Student: The target is acyl carrier protein from Bacillota.

Target sequence: MMHFNDRQLDFLKAEFGKTREDVDAMSEDELLELSDACFDIELEGDIGEGSKMPDRCGIAASIVDLISTAGNEDL

Starting minibinder sequence: SLTLEELLEKIKELRKGETLKERIIKSNIATTMARIFSALVDLSRAGEPREDLEEVLREFERLEAEYGGLDADFAETFRAVREYMRRLVAAA

Modelled complex:
Amino acid sequence: MMHFNDRQLDFLKAEFGKTREDVDAMSEDELLELSDACFDIELEGDIGEGSKMPDRCGIAASIVDLISTAGNEDL
Amino acid sequence: SLTLEELLEKIKELRKGETLKERIIKSNIATTMARIFSALVDLSRAGEPREDLEEVLREFERLEAEYGGLDADFAETFRAVREYMRRLVAAA
């Protein structure tokens, strides 16, 4: 079970227009696509304009970790 | 030789598979690879001593030893990223 904190939920709303209800309804496939999108944002911290927004990239990384942990437990 | 951006794209493409279980496993390994790579790049940009970069490279090589044989794409990507990291270490 995934427990997103307020900063992660604010990020998901701001970046993807997703609410807690939206994320709670996602299939495993949809969660993996969300994780992929967050991973792209995390990696922006190494190149280009993303390096100027470290909080954004850190929150994205935390969401990647949360989805990854939940996926491992479901294996 | 591939650029930093091209290498990050190669890592992103590792997170594909025919089953959800395969995608999760590959995603976890690709994420770990990218973070070790990013840590070394950060040390290089900060001008840290060669010894510190070498320690991170050894961590990368341990991951490669464990998972580099997962499939051909992982083997190729590990090698390409490692070669880039070695150039950064040599320049430190």
């Amino acid at each position: 079970m995934m427990h997103f904190n307020d900063r992660q939920l604010d990020f998901l709303k701001a970046e993807f227009g997703k609410t807690r209800e939206d994320v709670d309804a996602m299939s495993e496939d949809e969660l993996l696509e969300l994780s992929d999108a967050c991973f792209d944002i995390e990696l922006e911290g190494d190149i280009g304009e993303g390096s100027k927004m470290p909080d954004r990239c850190g929150i994205a990384a935390s969401i990647v970790d949360l989805i990854s942990t939940a996926g491992n437990e479901d294996l | 030789s591939l650029t930093l951006e091209e290498l990050l794209e190669k890592i992103k493409e590792l997170r594909k598979g025919e089953t959800l279980k395969e995608r999760i496993i590959k995603s976890n390994i690709a994420t770990t690879m990218a973070r070790i790579f990013s840590a070394l790049v950060d040390l290089s940009r900060a001008g840290e001593p060669r010894e510190d970069l070498e320690e991170v490279l050894r961590e990368f090589e341990r991951l490669e030893a464990e998972y580099g044989g997962l499939d051909a794409d992982f083997a190729e990507t590990f090698r390409a990223v490692r070669e880039y990291m070695r150039r950064l270490v040599a320049a430190a």

Tutor: All the structures and binding outcomes here are computational estimates, and none has been measured.

Student: What does S27H do in the binder's second helix?

Tutor: It makes a poorer predicted binder. Binder S27 has no stable contact with the target, whereas histidine rests against target S35 and D36 and hydrogen bonds to both. Fitting a bulky ring against these polar groups may cost more than the bonds repay. The starting design remains our template, the best so far and the one each mutation is made on.

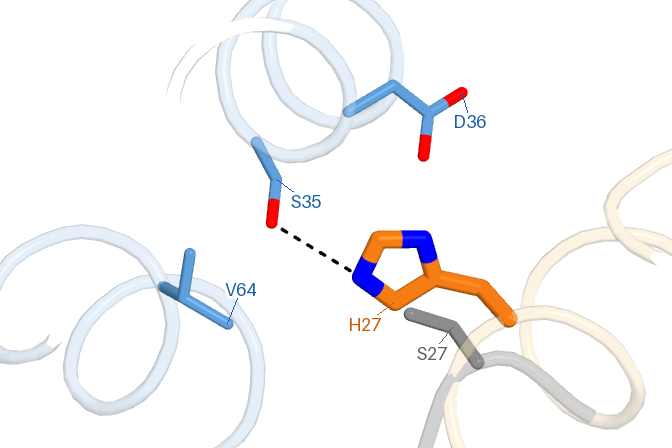
S27H beside target S35, D36 and V64, with the old side chain in gray, the new one in orange and target residues in blue. Dashes in these pictures mark polar contacts in a single prediction; the description keeps to bonds found in a majority of the models.

Student: What about D42R, further along that helix?

Tutor: Predicted binding is about the same, so the template keeps D42. That aspartate sits near another negative charge, target D46, and arginine turns the pairing into a salt bridge. Binder A34 and S38 also gain contacts with target L43 and I47, respectively, while binder K12 loses touch with L43. The apparently better chemistry brings no net benefit.

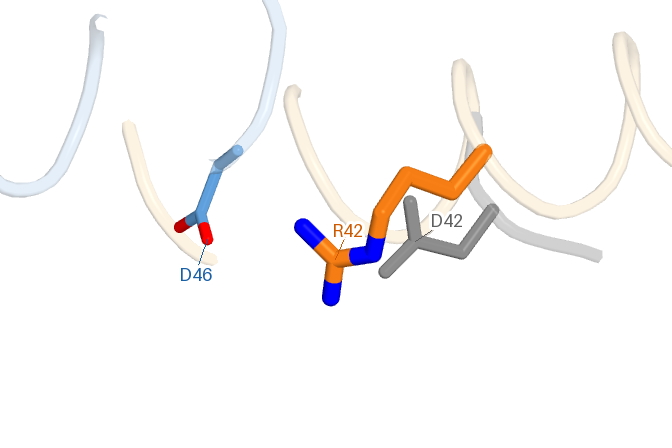
D42R with target D46.

Student: How does K12N fare in the first helix?

Tutor: It is predicted to bind far worse. Binder K12 lies against target D40 and L43 and forms a salt bridge with D40. Asparagine is shorter and neutral, so it plausibly lacks both the reach and the charge for this spot. The new complex is too uncertain for its contacts to be described.

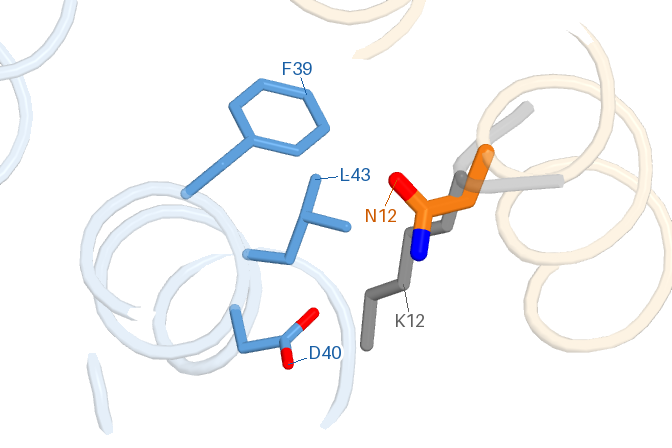
K12N with target F39, D40 and L43.

Student: And V89I, in the binder's fourth helix?

Tutor: This design outperforms the template in silico and takes its place. Neither valine nor isoleucine has a lasting target contact, and elsewhere binder L4 and K21 lose their contacts with target I47 and L75, respectively. The extra carbon might improve the binder's own packing, but the interface contacts don't explain the gain.

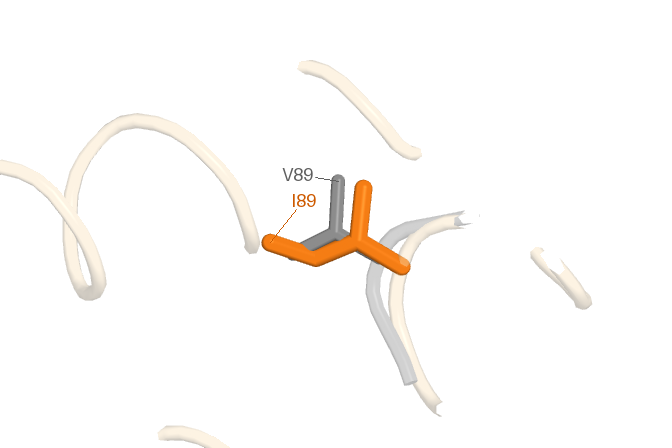
V89I, with no target residue near enough to draw.

Student: With I89 in place, what does S27H do?

Tutor: It underperforms in silico. Binder S27 only grazes target L32 and D36, while histidine presses against L32, S35 and D36, hydrogen bonding to the latter two. Meanwhile, binder R15 comes away from target F39, and binder I24 from target L32. The ring may be making room for itself at its neighbors' expense.

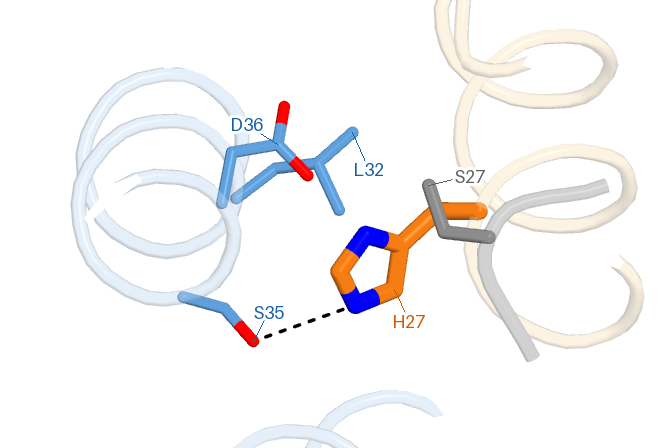
S27H with target L32, S35 and D36.

Student: What happens with R15M in the first helix?

Tutor: The design is predicted to bind worse. Binder R15 forms salt bridges with target D36 and D40, hydrogen bonds to the D36 backbone, and lies against D36 and F39. Methionine keeps only the F39 contact, and binder K12 also stops packing against target D40. A long nonpolar chain seems to replace arginine's stem but not its charged tip.

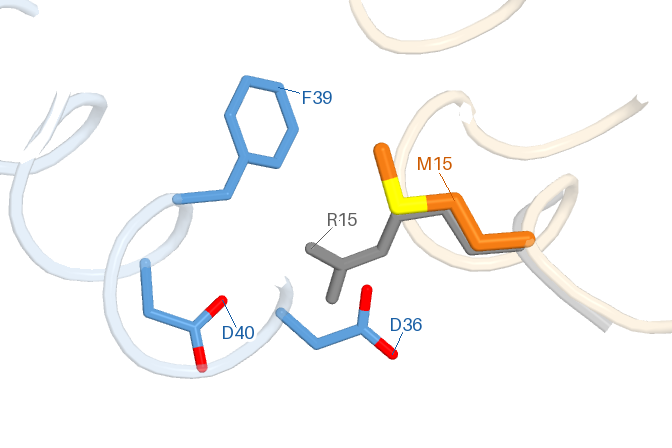
R15M with target D36, F39 and D40.

Student: And R15V at the same position?

Tutor: That is a far poorer predicted binder. Valine merely brushes target D36, giving up the salt bridges, the hydrogen bond and the F39 contact. Binder K12 and I24 also lose their packing against target L43 and L32, respectively. The comparison with methionine suggests that length matters here as well as charge, and R15 stays.

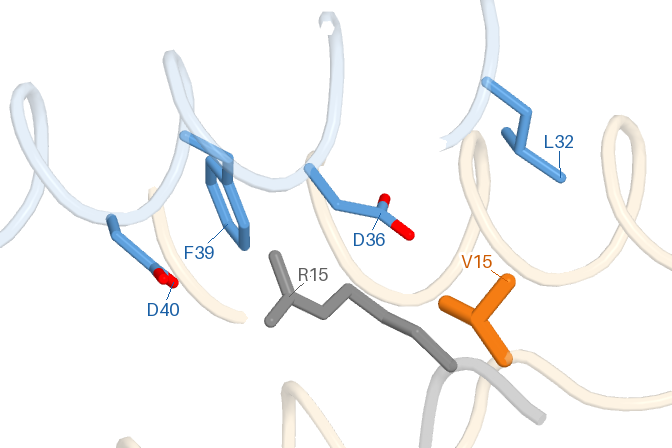
R15V with target L32, D36, F39 and D40.

Student: What does R35F do in the second helix?

Tutor: It underperforms by a wide margin in silico. Binder R35 forms salt bridges with target E42 and D65 and donates a hydrogen bond to the backbone of target A61. Phenylalanine can do neither, and a nonpolar ring is probably ill suited to this acidic site. There is no reliable model of how the mutant docks.

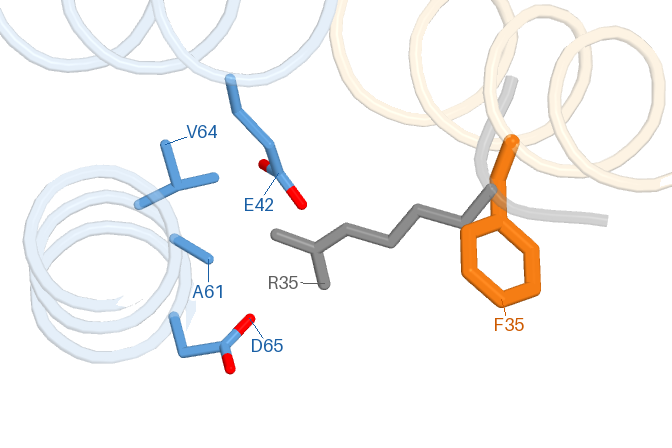
R35F with target E42, A61, V64 and D65.

Student: How about L20V, near the start of that helix?

Tutor: It is a better predicted binder, so the template now carries L20V/V89I. Binder L20 touches target E28, D29 and L32, while valine keeps E28 and L32 and clears D29. Binder R15 also stops packing against target D36. Perhaps the smaller side chain preserves the useful hydrophobic contact while leaving the charge on D29 less covered.

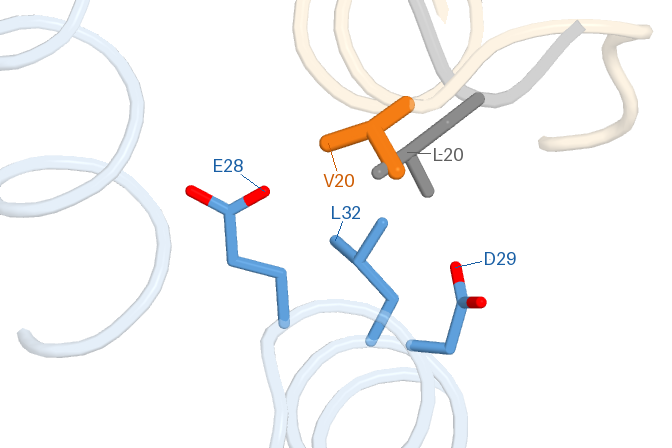
L20V with target E28, D29 and L32.

Student: What does S27H give on this template?

Tutor: A much poorer predicted binder. Where serine has no persistent contact, histidine again nestles against target S35 and D36 and hydrogen bonds to them. Binder L4 gains contact with target I47, and binder R15 trades its hydrogen bond to target S35 for packing against D36 and a salt bridge with D40. However, binder I11 and K12 both lose target F39, which may outweigh those additions.

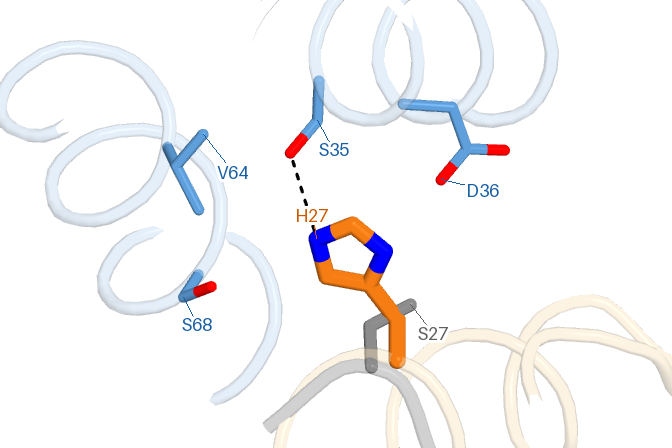
S27H with target S35, D36, V64 and S68.

Student: And D42R, now that V20 and I89 are present?

Tutor: This time it is predicted to bind worse. A salt bridge again replaces the like-charge pairing with target D46, and binder L4 reaches target I47. But binder I11 and K12 separate from target F39, and binder R45 moves its hydrogen bond from the backbone of target D46 to that of I47. The bridge may come at the price of a poorer overall fit.

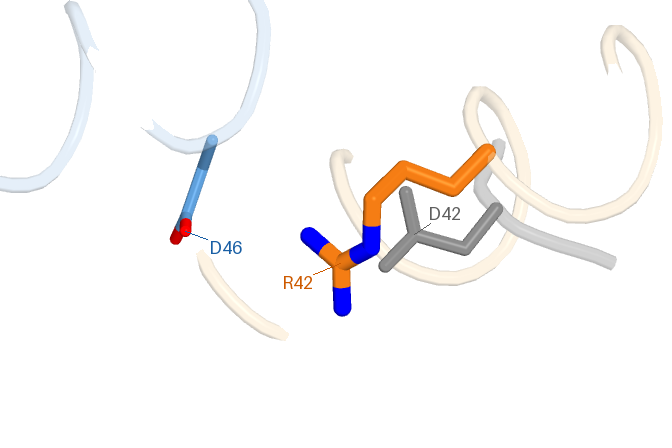
D42R beside target D46.

Student: What comes of R45E, also in the second helix?

Tutor: The design underperforms heavily in silico. Binder R45 hydrogen bonds to the backbone of target D46, while glutamate finds no stable partner. It cannot donate that bond, and its negative charge is probably unwelcome near D46. Binder L8 also loses target L43, although binder L4 gains target I47.

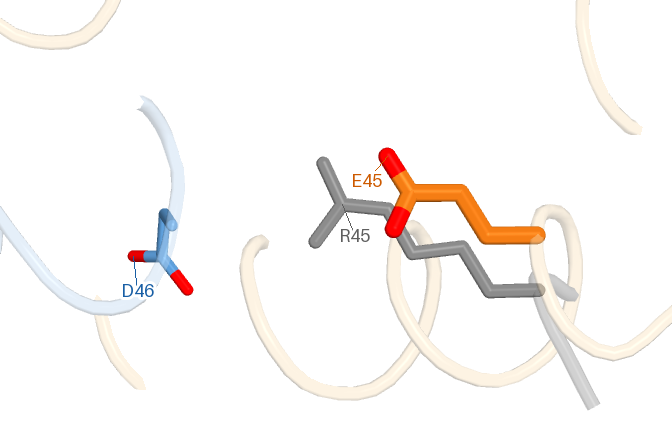
R45E with target D46.

Student: What about K26R, earlier in the same helix?

Tutor: It is predicted to bind better, and K26R joins the template. Neither lysine nor arginine makes a sustained contact with the target, and the charge is unchanged. An effect on the binder's own helix is conceivable, but the contacts offer no explanation.

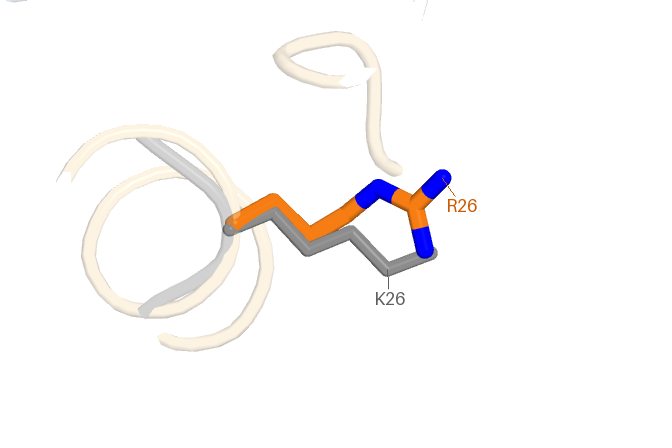
K26R, with no target residue close enough to show.

Student: How does L8Y do in the first helix?

Tutor: It gives a poorer predicted binder. Binder L8 rests against target L43, and tyrosine extends that contact to D46 and I47. Binder S38 gains packing against target D46, binder R45 bonds to the backbone of target I47, and binder D42 is no longer close to D46. Yet binder I24 loses target L32, so the larger ring may disturb the fit further along the interface.

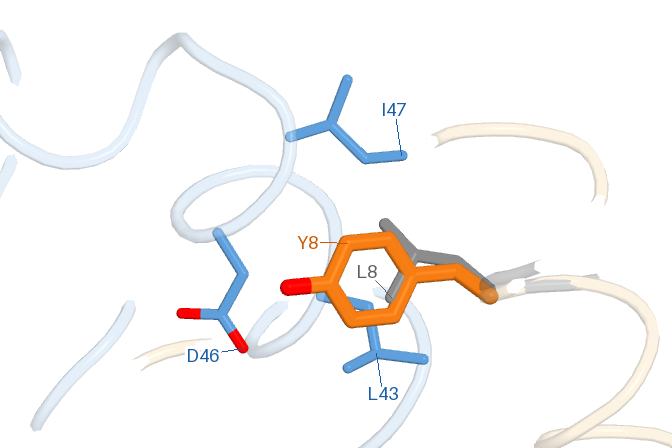
L8Y with target L43, D46 and I47.

Student: And S44A in the second helix?

Tutor: It performs about like the template in silico. Binder position 44 has no regular target contact as either serine or alanine, so removing the hydroxyl appears to matter little. The template keeps S44.

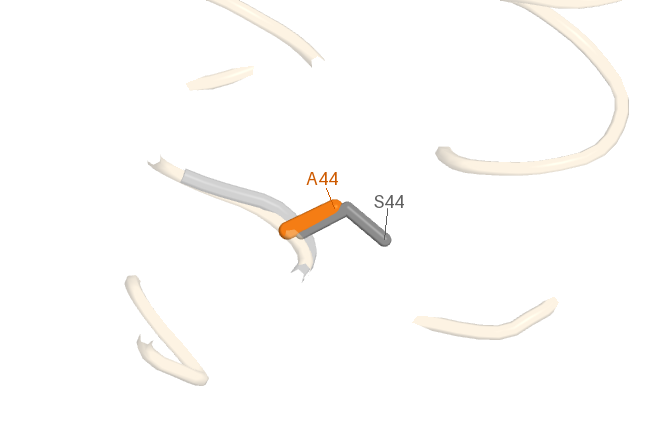
S44A, with no target residue within drawing range.

Student: What does D42R do with R26 in the template?

Tutor: It underperforms in silico. Arginine once more replaces the like-charge pairing with a salt bridge to target D46, and binder R45 gains a bond to the backbone of target I47. Against that, binder S38 loses its hydrogen bond to D46, and binder E5 and I24 lose target I47 and L32, respectively. On each template, the bridge seems to be paid for elsewhere.

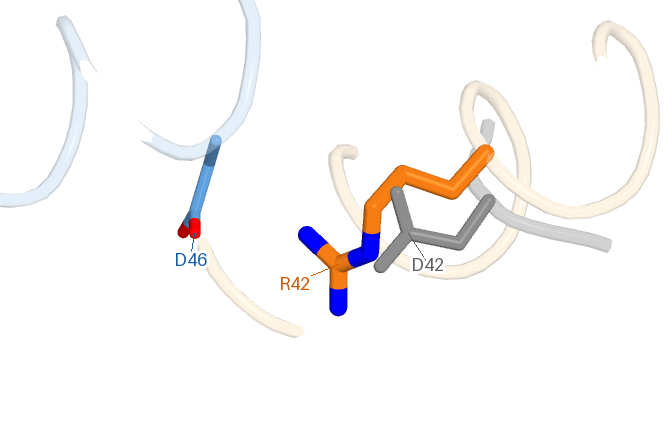
D42R next to target D46.

Student: And S27H alongside R26?

Tutor: That design is predicted to bind far worse. Binder S27 has no stable partner, and histidine now makes only a hydrogen bond to target D36. Binder R15 again swaps its bond to target S35 for D36 packing and a D40 salt bridge, while binder V20 loses target L32. Crowding is a plausible reason, given that histidine fares poorly on every template.

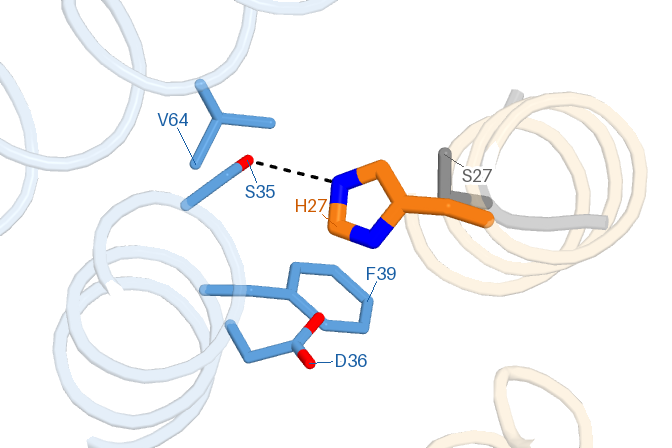
S27H with target S35, D36, F39 and V64.

Student: What does R50K do in the third helix?

Tutor: Predicted binding is essentially unchanged. The mutation keeps the positive charge at a binder position where neither side chain holds a contact with the target, which fits a neutral result. R50 stays.

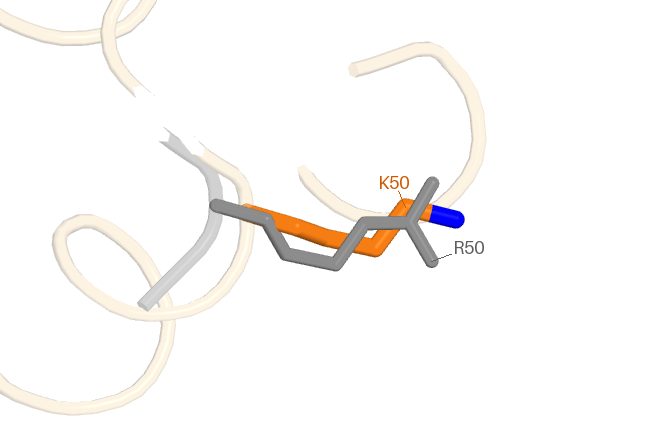
R50K, with no target residue near enough to appear.

Student: Which design comes out best overall?

Tutor: The one carrying L20V/K26R/V89I. It is a far better predicted binder than the starting design, and its interface is modelled with confidence. Of its mutated residues, only V20 is in steady contact with the target.

Final sequence: SLTLEELLEKIKELRKGETVKERIIRSNIATTMARIFSALVDLSRAGEPREDLEEVLREFERLEAEYGGLDADFAETFRAVREYMRRLIAAA

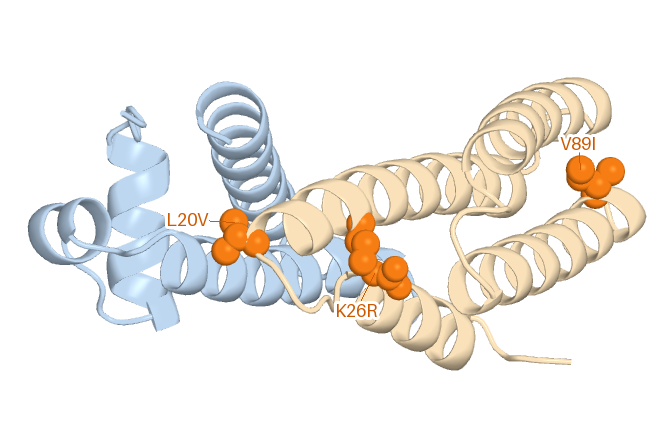
The whole final complex, with the target in pale blue, the binder in pale orange and the side chains that differ from the start as orange spheres.

Student: So what does this target want from a binder?

Tutor: The predictions favor long, positively charged side chains on the binder's first two helices, facing the target's acidic residues. Binder K12 pairs with target D40, R15 with D36, R23 with D29 and D36, and R35 with E42 and D65, while binder R45 hydrogen bonds to the backbone of target D46. Every replacement tried at binder positions 12, 15, 35 and 45 lowers predicted binding.

Among those charges, they favor modestly sized side chains covering the target's nonpolar patches. Binder L8 meets target L43, binder I11, T31 and A34 meet target F39, and binder V20 and I24 meet target L32. Small polar groups add hydrogen bonds, from binder N28 to target S68 and N72 and from binder S38 to target D46. Among these positions, only 8 and 20 are tested by mutation. R26 and I89 are favored too, for reasons the contacts don't reveal.

The predictions argue against removing or reversing the binder's positive charges at the interface, and against the added bulk of H27 or Y8. Arginine at binder position 42 is neutral at best, despite its salt bridge. Here, a new contact appears to count for less than keeping the existing fit intact.